Designing a minibinder against an Actinomycetes MerR regulator

The target is a DNA-binding transcriptional MerR regulator from Actinomycetes.

Target sequence: MSFYSPAQVSEETGFSIDTLRYYEKIGLLPDVGRTAGGRRRFSDDNLNLLRLLRCLRDTGMPIADMLRFVQLLRAGEERRRERLAVLREHDRRVSEQIARLREHQRLIRHKIDVYERAGCAPGS

Starting binder, 93 residues: SSAALVAEIESLAEQVASAMEEIAEKRREIAEAGEDEDDDEDLSDLKVELEHKLQDLRFAMERLAAQGDPELYASVRSRVADILAPGLPAYSQ

Computed backbone of the complex, before any changes:
Amino acid sequence: MSFYSPAQVSEETGFSIDTLRYYEKIGLLPDVGRTAGGRRRFSDDNLNLLRLLRCLRDTGMPIADMLRFVQLLRAGEERRRERLAVLREHDRRVSEQIARLREHQRLIRHKIDVYERAGCAPGS
Amino acid sequence: SSAALVAEIESLAEQVASAMEEIAEKRREIAEAGEDEDDDEDLSDLKVELEHKLQDLRFAMERLAAQGDPELYASVRSRVADILAPGLPAYSQ
């Protein structure tokens, strides 16, 4: 069983120590342990959850929806369907983001093609 | 729906304005006490909360932009600016 300091978790996940403290306070990060000296001690389970939260946050899940998801996770297997519904809705929104980026990418590629053709010999 | 998203955006803007006011109040309290802002965990928490609310607002505005109604987007953007910017010193009183 591995345990991690706040500095190690911050480096691994990209969350600041202040954010980790806040996440514990608001219930996004449950079951954070303490050393004998009172310092936070993070488990592998904590780190795995934080990696998921990083992904959800970076792809635009609102903090309120992240809180709901963690609450459903703690409620156990009887809430599995509800957890899945939250992730499916988010996946749909991520798919829309990807589609928009692909459309922009097509325009960029068209511009590149136009510039490359403009640099060719006449008759190209 | 568009109406639900607009309501969400306006609610988030009000929450951002409120969070900014809470931070201003907390900073005044720290200054009056002669204390160091860097040592105040409550101020740190308020700042993290504000950053997350701002990020939520940004994502919601991006979703509105993606709906392809530029007049609605401009109207909502203007209303958000009114909620956040002109009232900030008044909120801090």

All structures and binding outcomes here are computational predictions, and none comes from an experiment.

1. The pair L12F and A66G is expected to improve binding over the starting design. In the binder's first helix, Leu12 has no lasting contact, whereas the larger Phe12 reaches target Pro62, whose ring is a good partner for an aromatic side chain. In the second helix, Gly66 gives up most of Ala66's contact with target Arg100. Binder Glu8 also gains a salt bridge to target Arg93, though binder Arg63 comes near the like-charged target Arg92. Neither change is tested alone, and both go into the baseline.

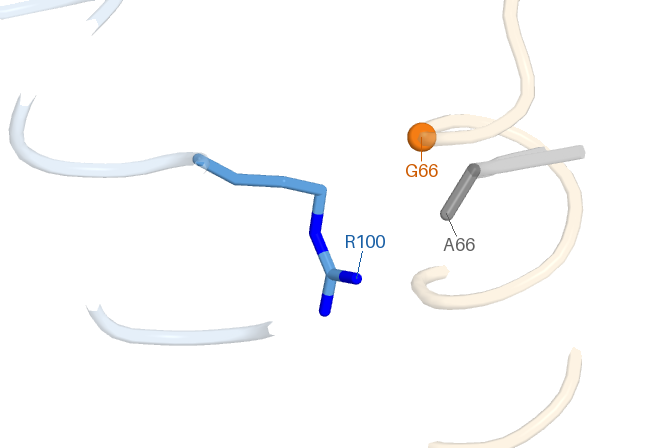
A66G beside target Arg100, with the old side chain in gray, the new one in orange and target residues in blue. Throughout, dashed lines are the polar contacts of just the one model drawn; the text follows the consensus of the predictions, so the two can differ.

2. In terms of predicted binding, D56N with E62K and G66P is a step backward from the baseline. Binder Asp56 hydrogen bonds to the backbone of target Ile63, while neutral Asn56 keeps only the contact with target Pro62. Lys62, like the glutamate it replaces, just grazes target Arg100, and Pro66 loses touch altogether. Binder Phe12 also leaves Pro62, and a few new contacts elsewhere do not compensate. The lost hydrogen bond and a proline in a helix are both plausible causes.

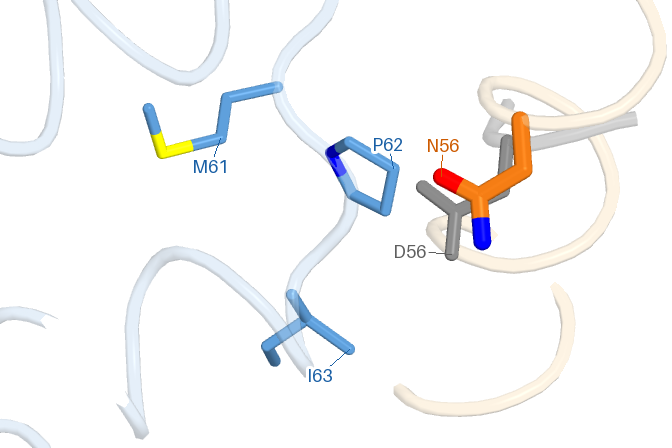
D56N with target Met61, Pro62 and Ile63.

3. For F12W, the prediction is a loss of affinity. Binder Phe12 rests against target Pro62, but Trp12 finds no stable partner. The binder also loses Glu8's salt bridge to target Arg93, Asp56's hydrogen bond to target Ile63 and Phe59's contact with target Thr59. That spread suggests the bulkier indole shifts how the helices sit, so Phe12 stays.

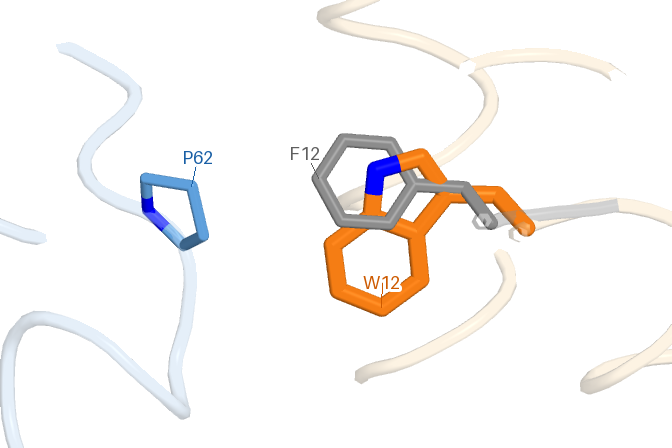
F12W with target Pro62.

4. With E49H, modelled affinity toward the target is neither gained nor lost. Glu49, in the binder's second helix, lies against target Tyr22. His49 keeps that contact and adds a hydrogen bond to it, while binder Lys53 comes to rest on target Ile63. The extra contacts bring no clear benefit, perhaps because an exposed hydrogen bond mostly replaces one to water. The baseline keeps Glu49.

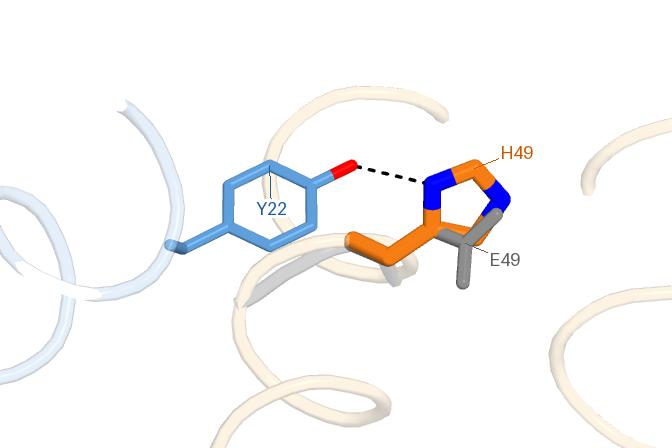
E49H with target Tyr22.

5. The likely effect of Q55M is that binding gets neither stronger nor weaker. Binder Gln55 lies along target Arg57 and hydrogen bonds to both its backbone and its side chain. Methionine keeps the packing and drops the hydrogen bonds. Either those bonds are worth little or the nonpolar contact makes up for them, and the change is not carried forward.

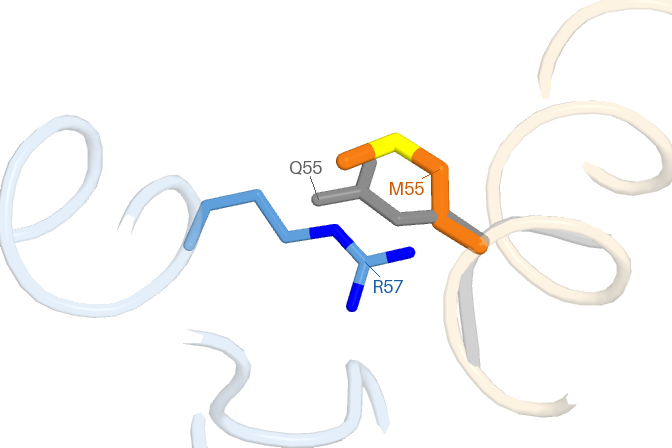
Q55M with target Arg57.

6. Together, H52F and K53R are predicted to weaken binding. His52, midway along the binder's second helix, sits among target Tyr23, Arg57 and Ile63 and hydrogen bonds to Tyr23 and Arg57. Phe52 touches all of these plus target Thr19 and Tyr22, but its ring cannot make those bonds. Lys53 only brushes Ile63, and Arg53 has no stable contact. My inference is that this site needs a polar ring more than extra surface, though H52F is not isolated.

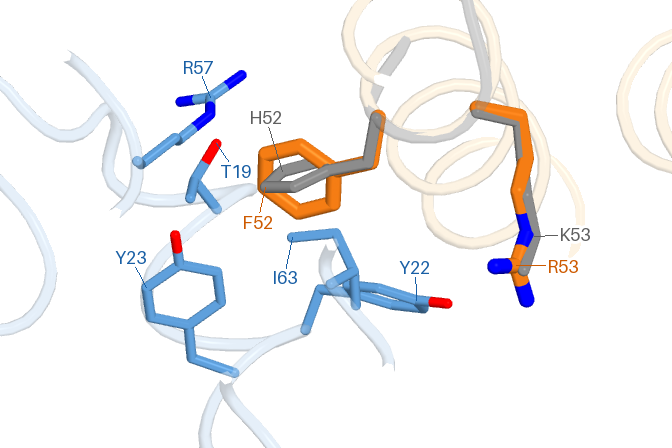
H52F and K53R with target Thr19, Tyr22, Tyr23, Arg57 and Ile63.

7. E41P with E49Q is expected to leave binding about as it is. Near the start of the binder's second helix, Glu41 leans on target Arg21, which Pro41 hardly reaches. Gln49 meets target Tyr22 just as Glu49 does. Proline is often tolerated in a helix's first turn, and position 49 does not appear to need its charge. Neither change is kept.

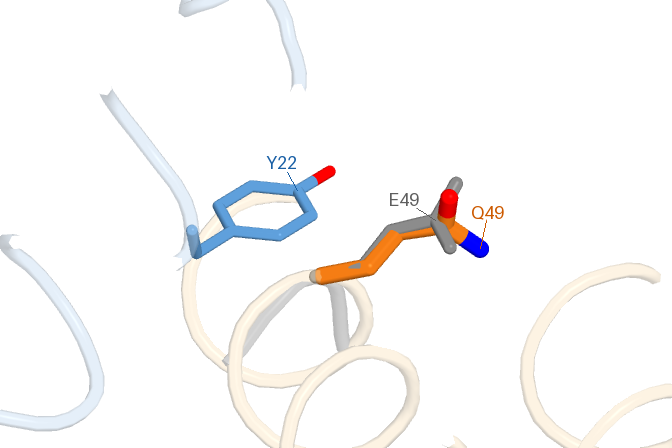
E49Q with target Tyr22.

8. In terms of computed binding, Q55H is an improvement over the baseline. Binder His55 retains Gln55's packing against target Arg57 and the hydrogen bond to its backbone, but loses the bond to its side chain. The contacts alone do not explain the gain. Possibly a flat, less flexible ring suits the arginine better than either glutamine or methionine does. His55 joins the baseline.

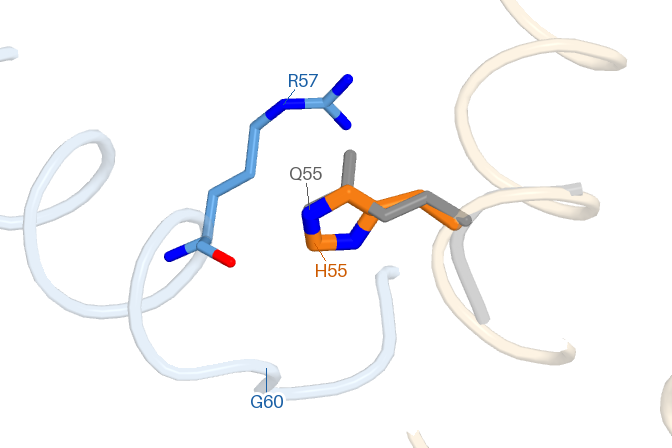
Q55H with target Arg57 and Gly60.

9. For E8W, S44E and E49I together, the prediction is a large loss of affinity. Binder Trp8 touches target Arg93 but cannot form Glu8's salt bridge. Binder Ser44 hydrogen bonds to target Asp18 and Arg21, and Glu44 loses both bonds while pressing a negative charge against Asp18. Ile49 preserves the contact with target Tyr22. The charge clash and the missing salt bridge are the obvious suspects, but their shares cannot be separated.

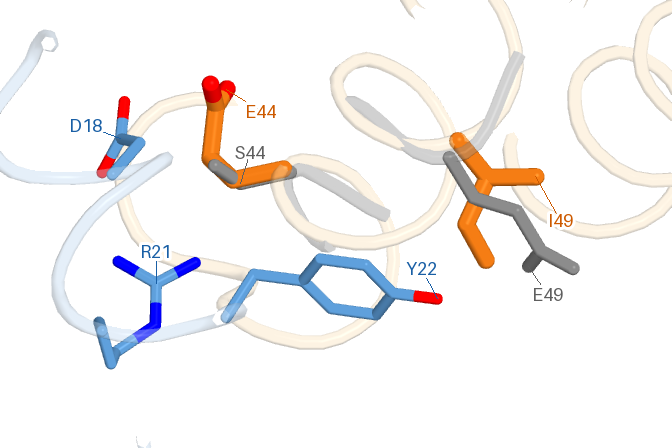
S44E and E49I with target Asp18, Arg21 and Tyr22.

10. As a result of E41R, S44Q and V48A, predicted affinity is lost. Binder Arg41 keeps Glu41's contact with target Arg21 and adds a backbone hydrogen bond, but brings positive charges together. Gln44 only skims target Asp18 and Arg21, without serine's hydrogen bonds. Binder Val48 covers target Asp18, Thr19 and Tyr22, whereas the smaller Ala48 reaches only Tyr22. Each change could plausibly loosen the fit against this target helix.

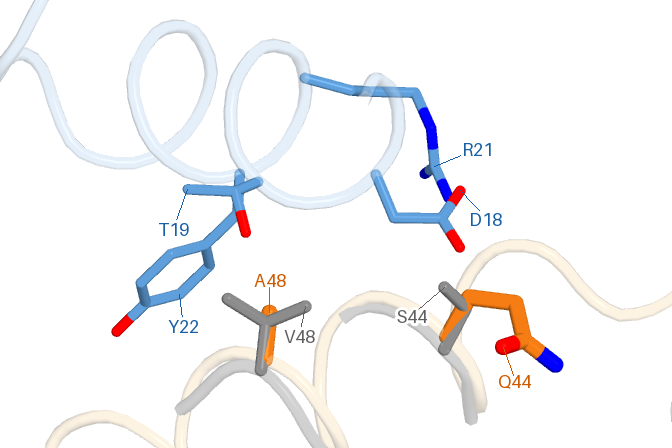
V48A and S44Q with target Asp18, Thr19, Arg21 and Tyr22.

11. The likely effect of S78G is that binding stays about the same. Position 78 is in the binder's third helix, and neither serine nor glycine there makes lasting contact with the target. Glycine generally costs some helix stability, so a neutral binding prediction is no reason to adopt it. Ser78 stays.

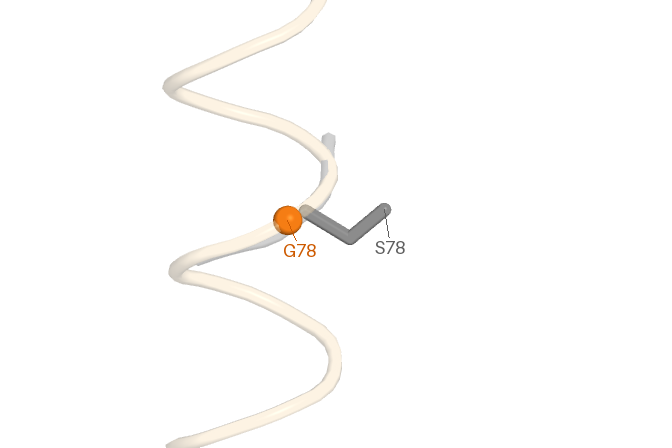
S78G, with no target residue close enough to be drawn.

12. The combination E51D, K53L and A65E is predicted to strengthen binding. All are in the binder's second helix. Glu51 has no stable partner, but the shorter Asp51 forms a salt bridge with target Arg57, which binder His52 and His55 already engage. Positions 53 and 65 have no lasting target contact before or after. The salt bridge is the most visible explanation, although the other changes could act through the helix or the overall charge. All three enter the baseline.

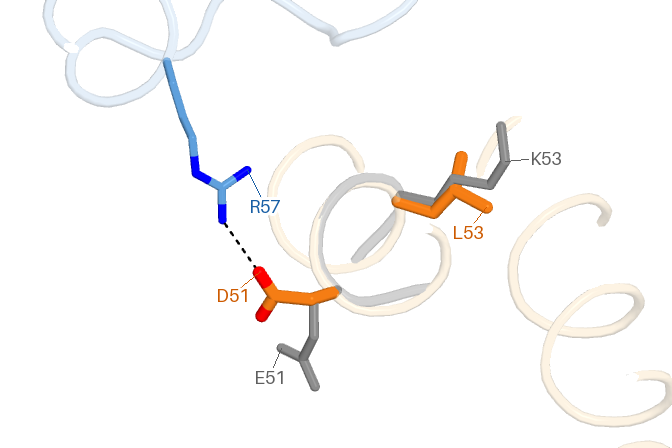
E51D and K53L with target Arg57.

13. E41D with F59Q and R63E is expected to weaken binding severely. Binder Asp41 largely falls short of target Arg21, which Glu41 reaches. Binder Phe59 spans target Thr59, Gly60 and Gln97, while Gln59 retains only Gly60. Binder Glu63 turns Arg63's like-charge contact with target Arg93 into a salt bridge, but lands near the acidic target Glu96. In addition, binder Glu8 approaches target Asp65, and binder His55 loses its bond to the target Arg57 backbone. Losing the aromatic surface may matter most, and the new salt bridge does not rescue the set.

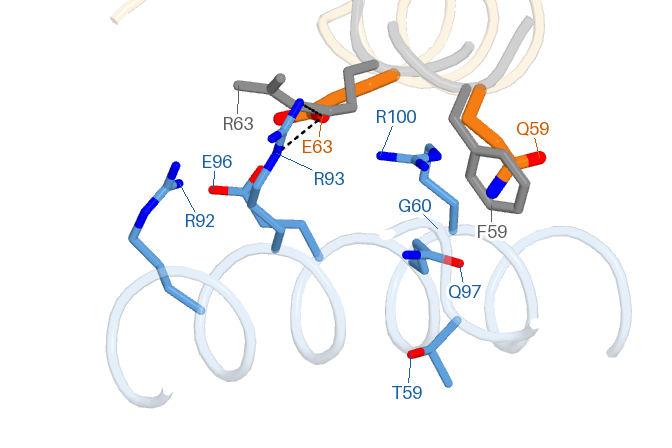
F59Q and R63E with target Thr59, Gly60, Arg92, Arg93, Glu96, Gln97 and Arg100.

14. In predicted binding, A19V with V48I and E62Q is neither a gain nor a loss relative to the baseline. Position 19, in the binder's first helix, has no stable target contact either way. Ile48 keeps Val48's contacts with target Asp18 and Tyr22 but not Thr19, and Gln62 drops Glu62's faint contact with target Arg100. Binder Glu49 leaves Tyr22, while binder Glu41 gains a salt bridge to target Arg21. These shifts may be minor or may cancel, and the baseline stands.

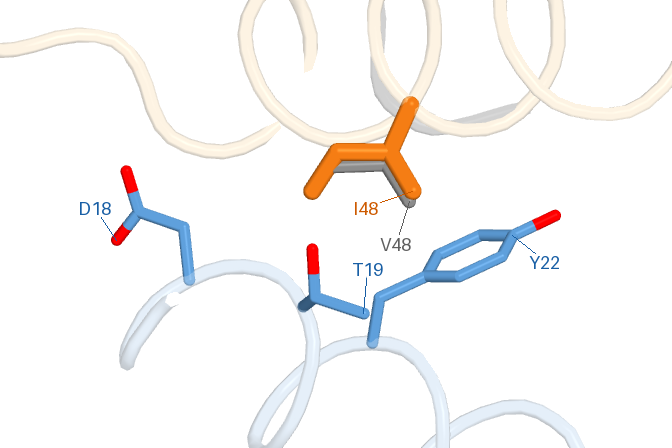
V48I with target Asp18, Thr19 and Tyr22.

15. For D38E and L50A, the prediction is no real change in affinity. Position 38 is in the loop before the binder's second helix, and position 50 is within that helix. Neither holds on to the target before or after, which fits the neutral result. The changes are not kept.

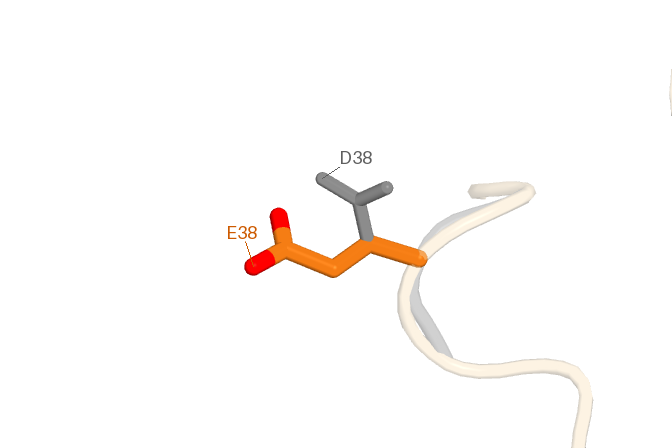
D38E, with no target residue near enough to be shown.

16. As a result of V48Y, a great deal of modelled affinity is lost. Binder Tyr48 still touches target Asp18 and Tyr22, but it loses Val48's contact with Thr19, and binder Glu49 leaves Tyr22. Isoleucine shows the same losses without an overall penalty, so they are unlikely to be the whole story. Here, binder Ser44 also loses its hydrogen bond to Asp18. Tyrosine is probably too large for the space and pushes the binder and target helices out of position.

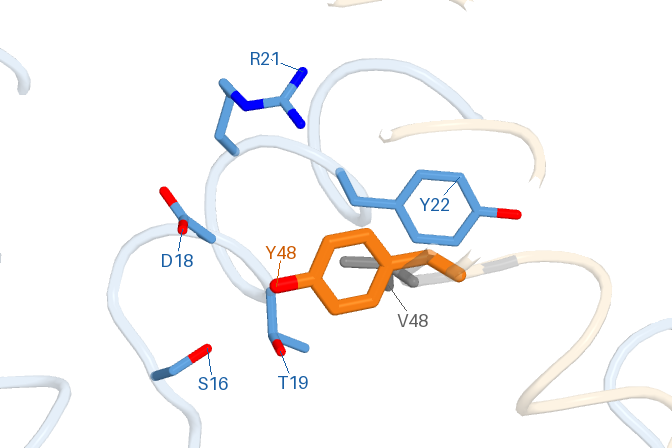
V48Y with target Ser16, Asp18, Thr19, Arg21 and Tyr22.

17. The likely effect of D36K and S78G is that binding gets neither stronger nor weaker. The first reverses a charge in the binder's acidic loop, and the second again puts glycine in its third helix. Neither the old nor the new residues make stable target contacts, so these sites seem to have little say in recognition. The baseline is unchanged.

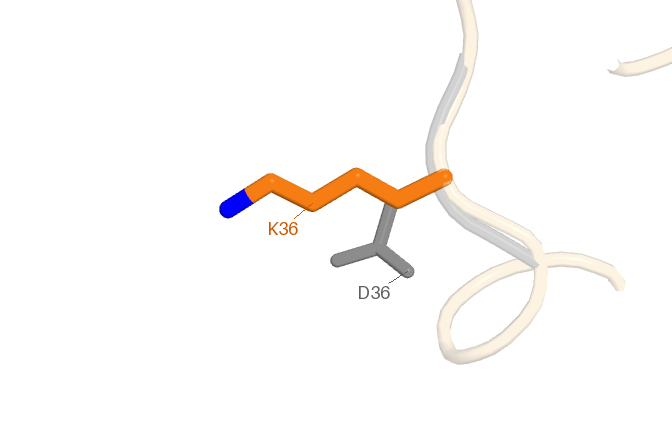
D36K, with no target residue within drawing range.

18. D51Y and D56F together are predicted to weaken binding. Binder Tyr51 scarcely meets target Arg57, so Asp51's salt bridge is gone. Binder Phe56 extends Asp56's contact with target Pro62 across Arg57, Gly60, Met61 and Ile63, but gives up the hydrogen bond to the Ile63 backbone. The binder also loses His52's hydrogen bond to Arg57, His55's packing against it and Glu49's contact with target Tyr22. Broader aromatic coverage appears to be a poor trade for this polar network.

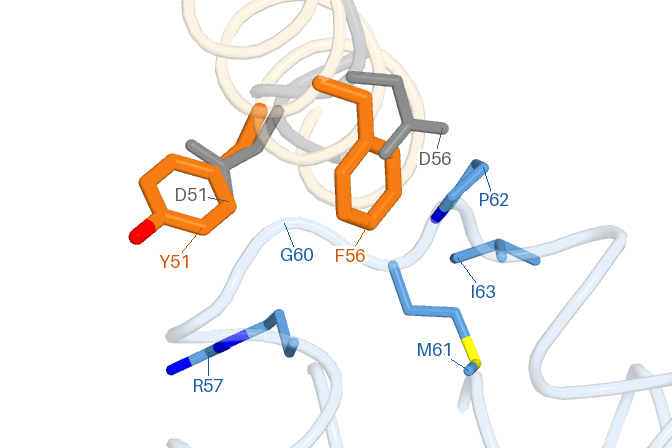
D56F and D51Y with target Arg57, Gly60, Met61, Pro62 and Ile63.

19. V48I with E62Q is expected to leave binding about as it is. Binder Ile48 again touches target Asp18 and Tyr22 without Val48's contact to Thr19, and binder Glu49 again leaves Tyr22. Gln62 is as marginal at target Arg100 as Glu62. Position 48 seems to have room for one more carbon without profiting from it, and neither change is kept.

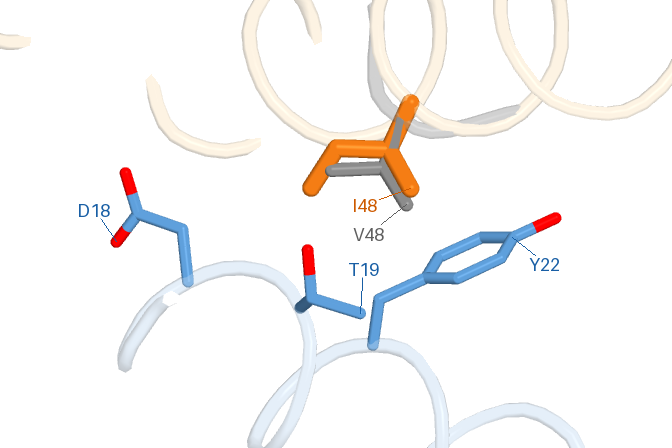
V48I with target Asp18, Thr19 and Tyr22.

The best design overall is candidate 12, which carries L12F, E51D, K53L, Q55H, A65E and A66G. It is predicted to bind far better than the starting design, and its interface is modelled with confidence.

Final sequence: SSAALVAEIESFAEQVASAMEEIAEKRREIAEAGEDEDDDEDLSDLKVELDHLLHDLRFAMERLEGQGDPELYASVRSRVADILAPGLPAYSQ

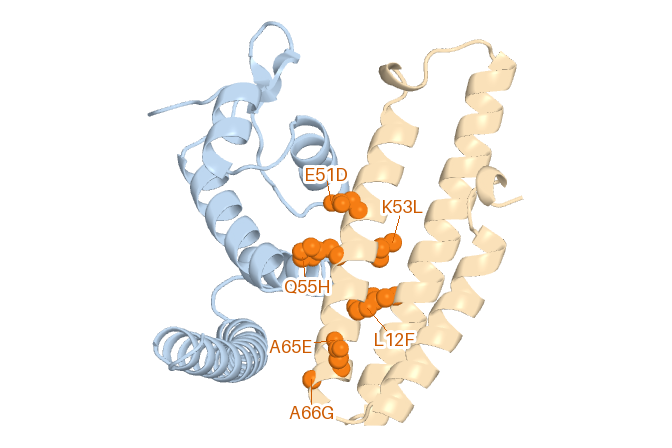
The whole final complex, with the target in pale blue, the binder in pale orange and side chains that differ from the start as orange spheres.

The predictions favor a binder whose second helix carries most of the interface, with a polar cluster around target Arg57. That means Asp51 for the salt bridge, His52 for hydrogen bonds to target Tyr23 and Arg57, and His55 lying along the arginine and bonding to its backbone. Next to them, Asp56 bonds to the backbone of target Ile63. Candidates with aromatic residues replacing Asp51, His52 or Asp56 fare worse even when they touch more of the target, although these changes come in pairs.

Against target Asp18, Thr19 and Tyr22, the models prefer compact side chains: serine at binder position 44 for hydrogen bonding, and valine or isoleucine at 48. Binder Asp42 and Asp45 supply salt bridges to target Lys25, with Asp45 also reaching Arg21. Position 49 accepts glutamate, glutamine or histidine. Phenylalanine is favored at binder position 12, against target Pro62, and appears valuable at 59, across target Thr59, Gly60 and Gln97.

The clearest things to avoid, judging by single changes, are the oversized Trp12 and Tyr48. Combined changes also argue against a negative charge facing target Asp18, a positive one facing target Arg21, and removing the ring at binder position 59. The changes tried in the binder's loop and third helix make no predicted difference to binding.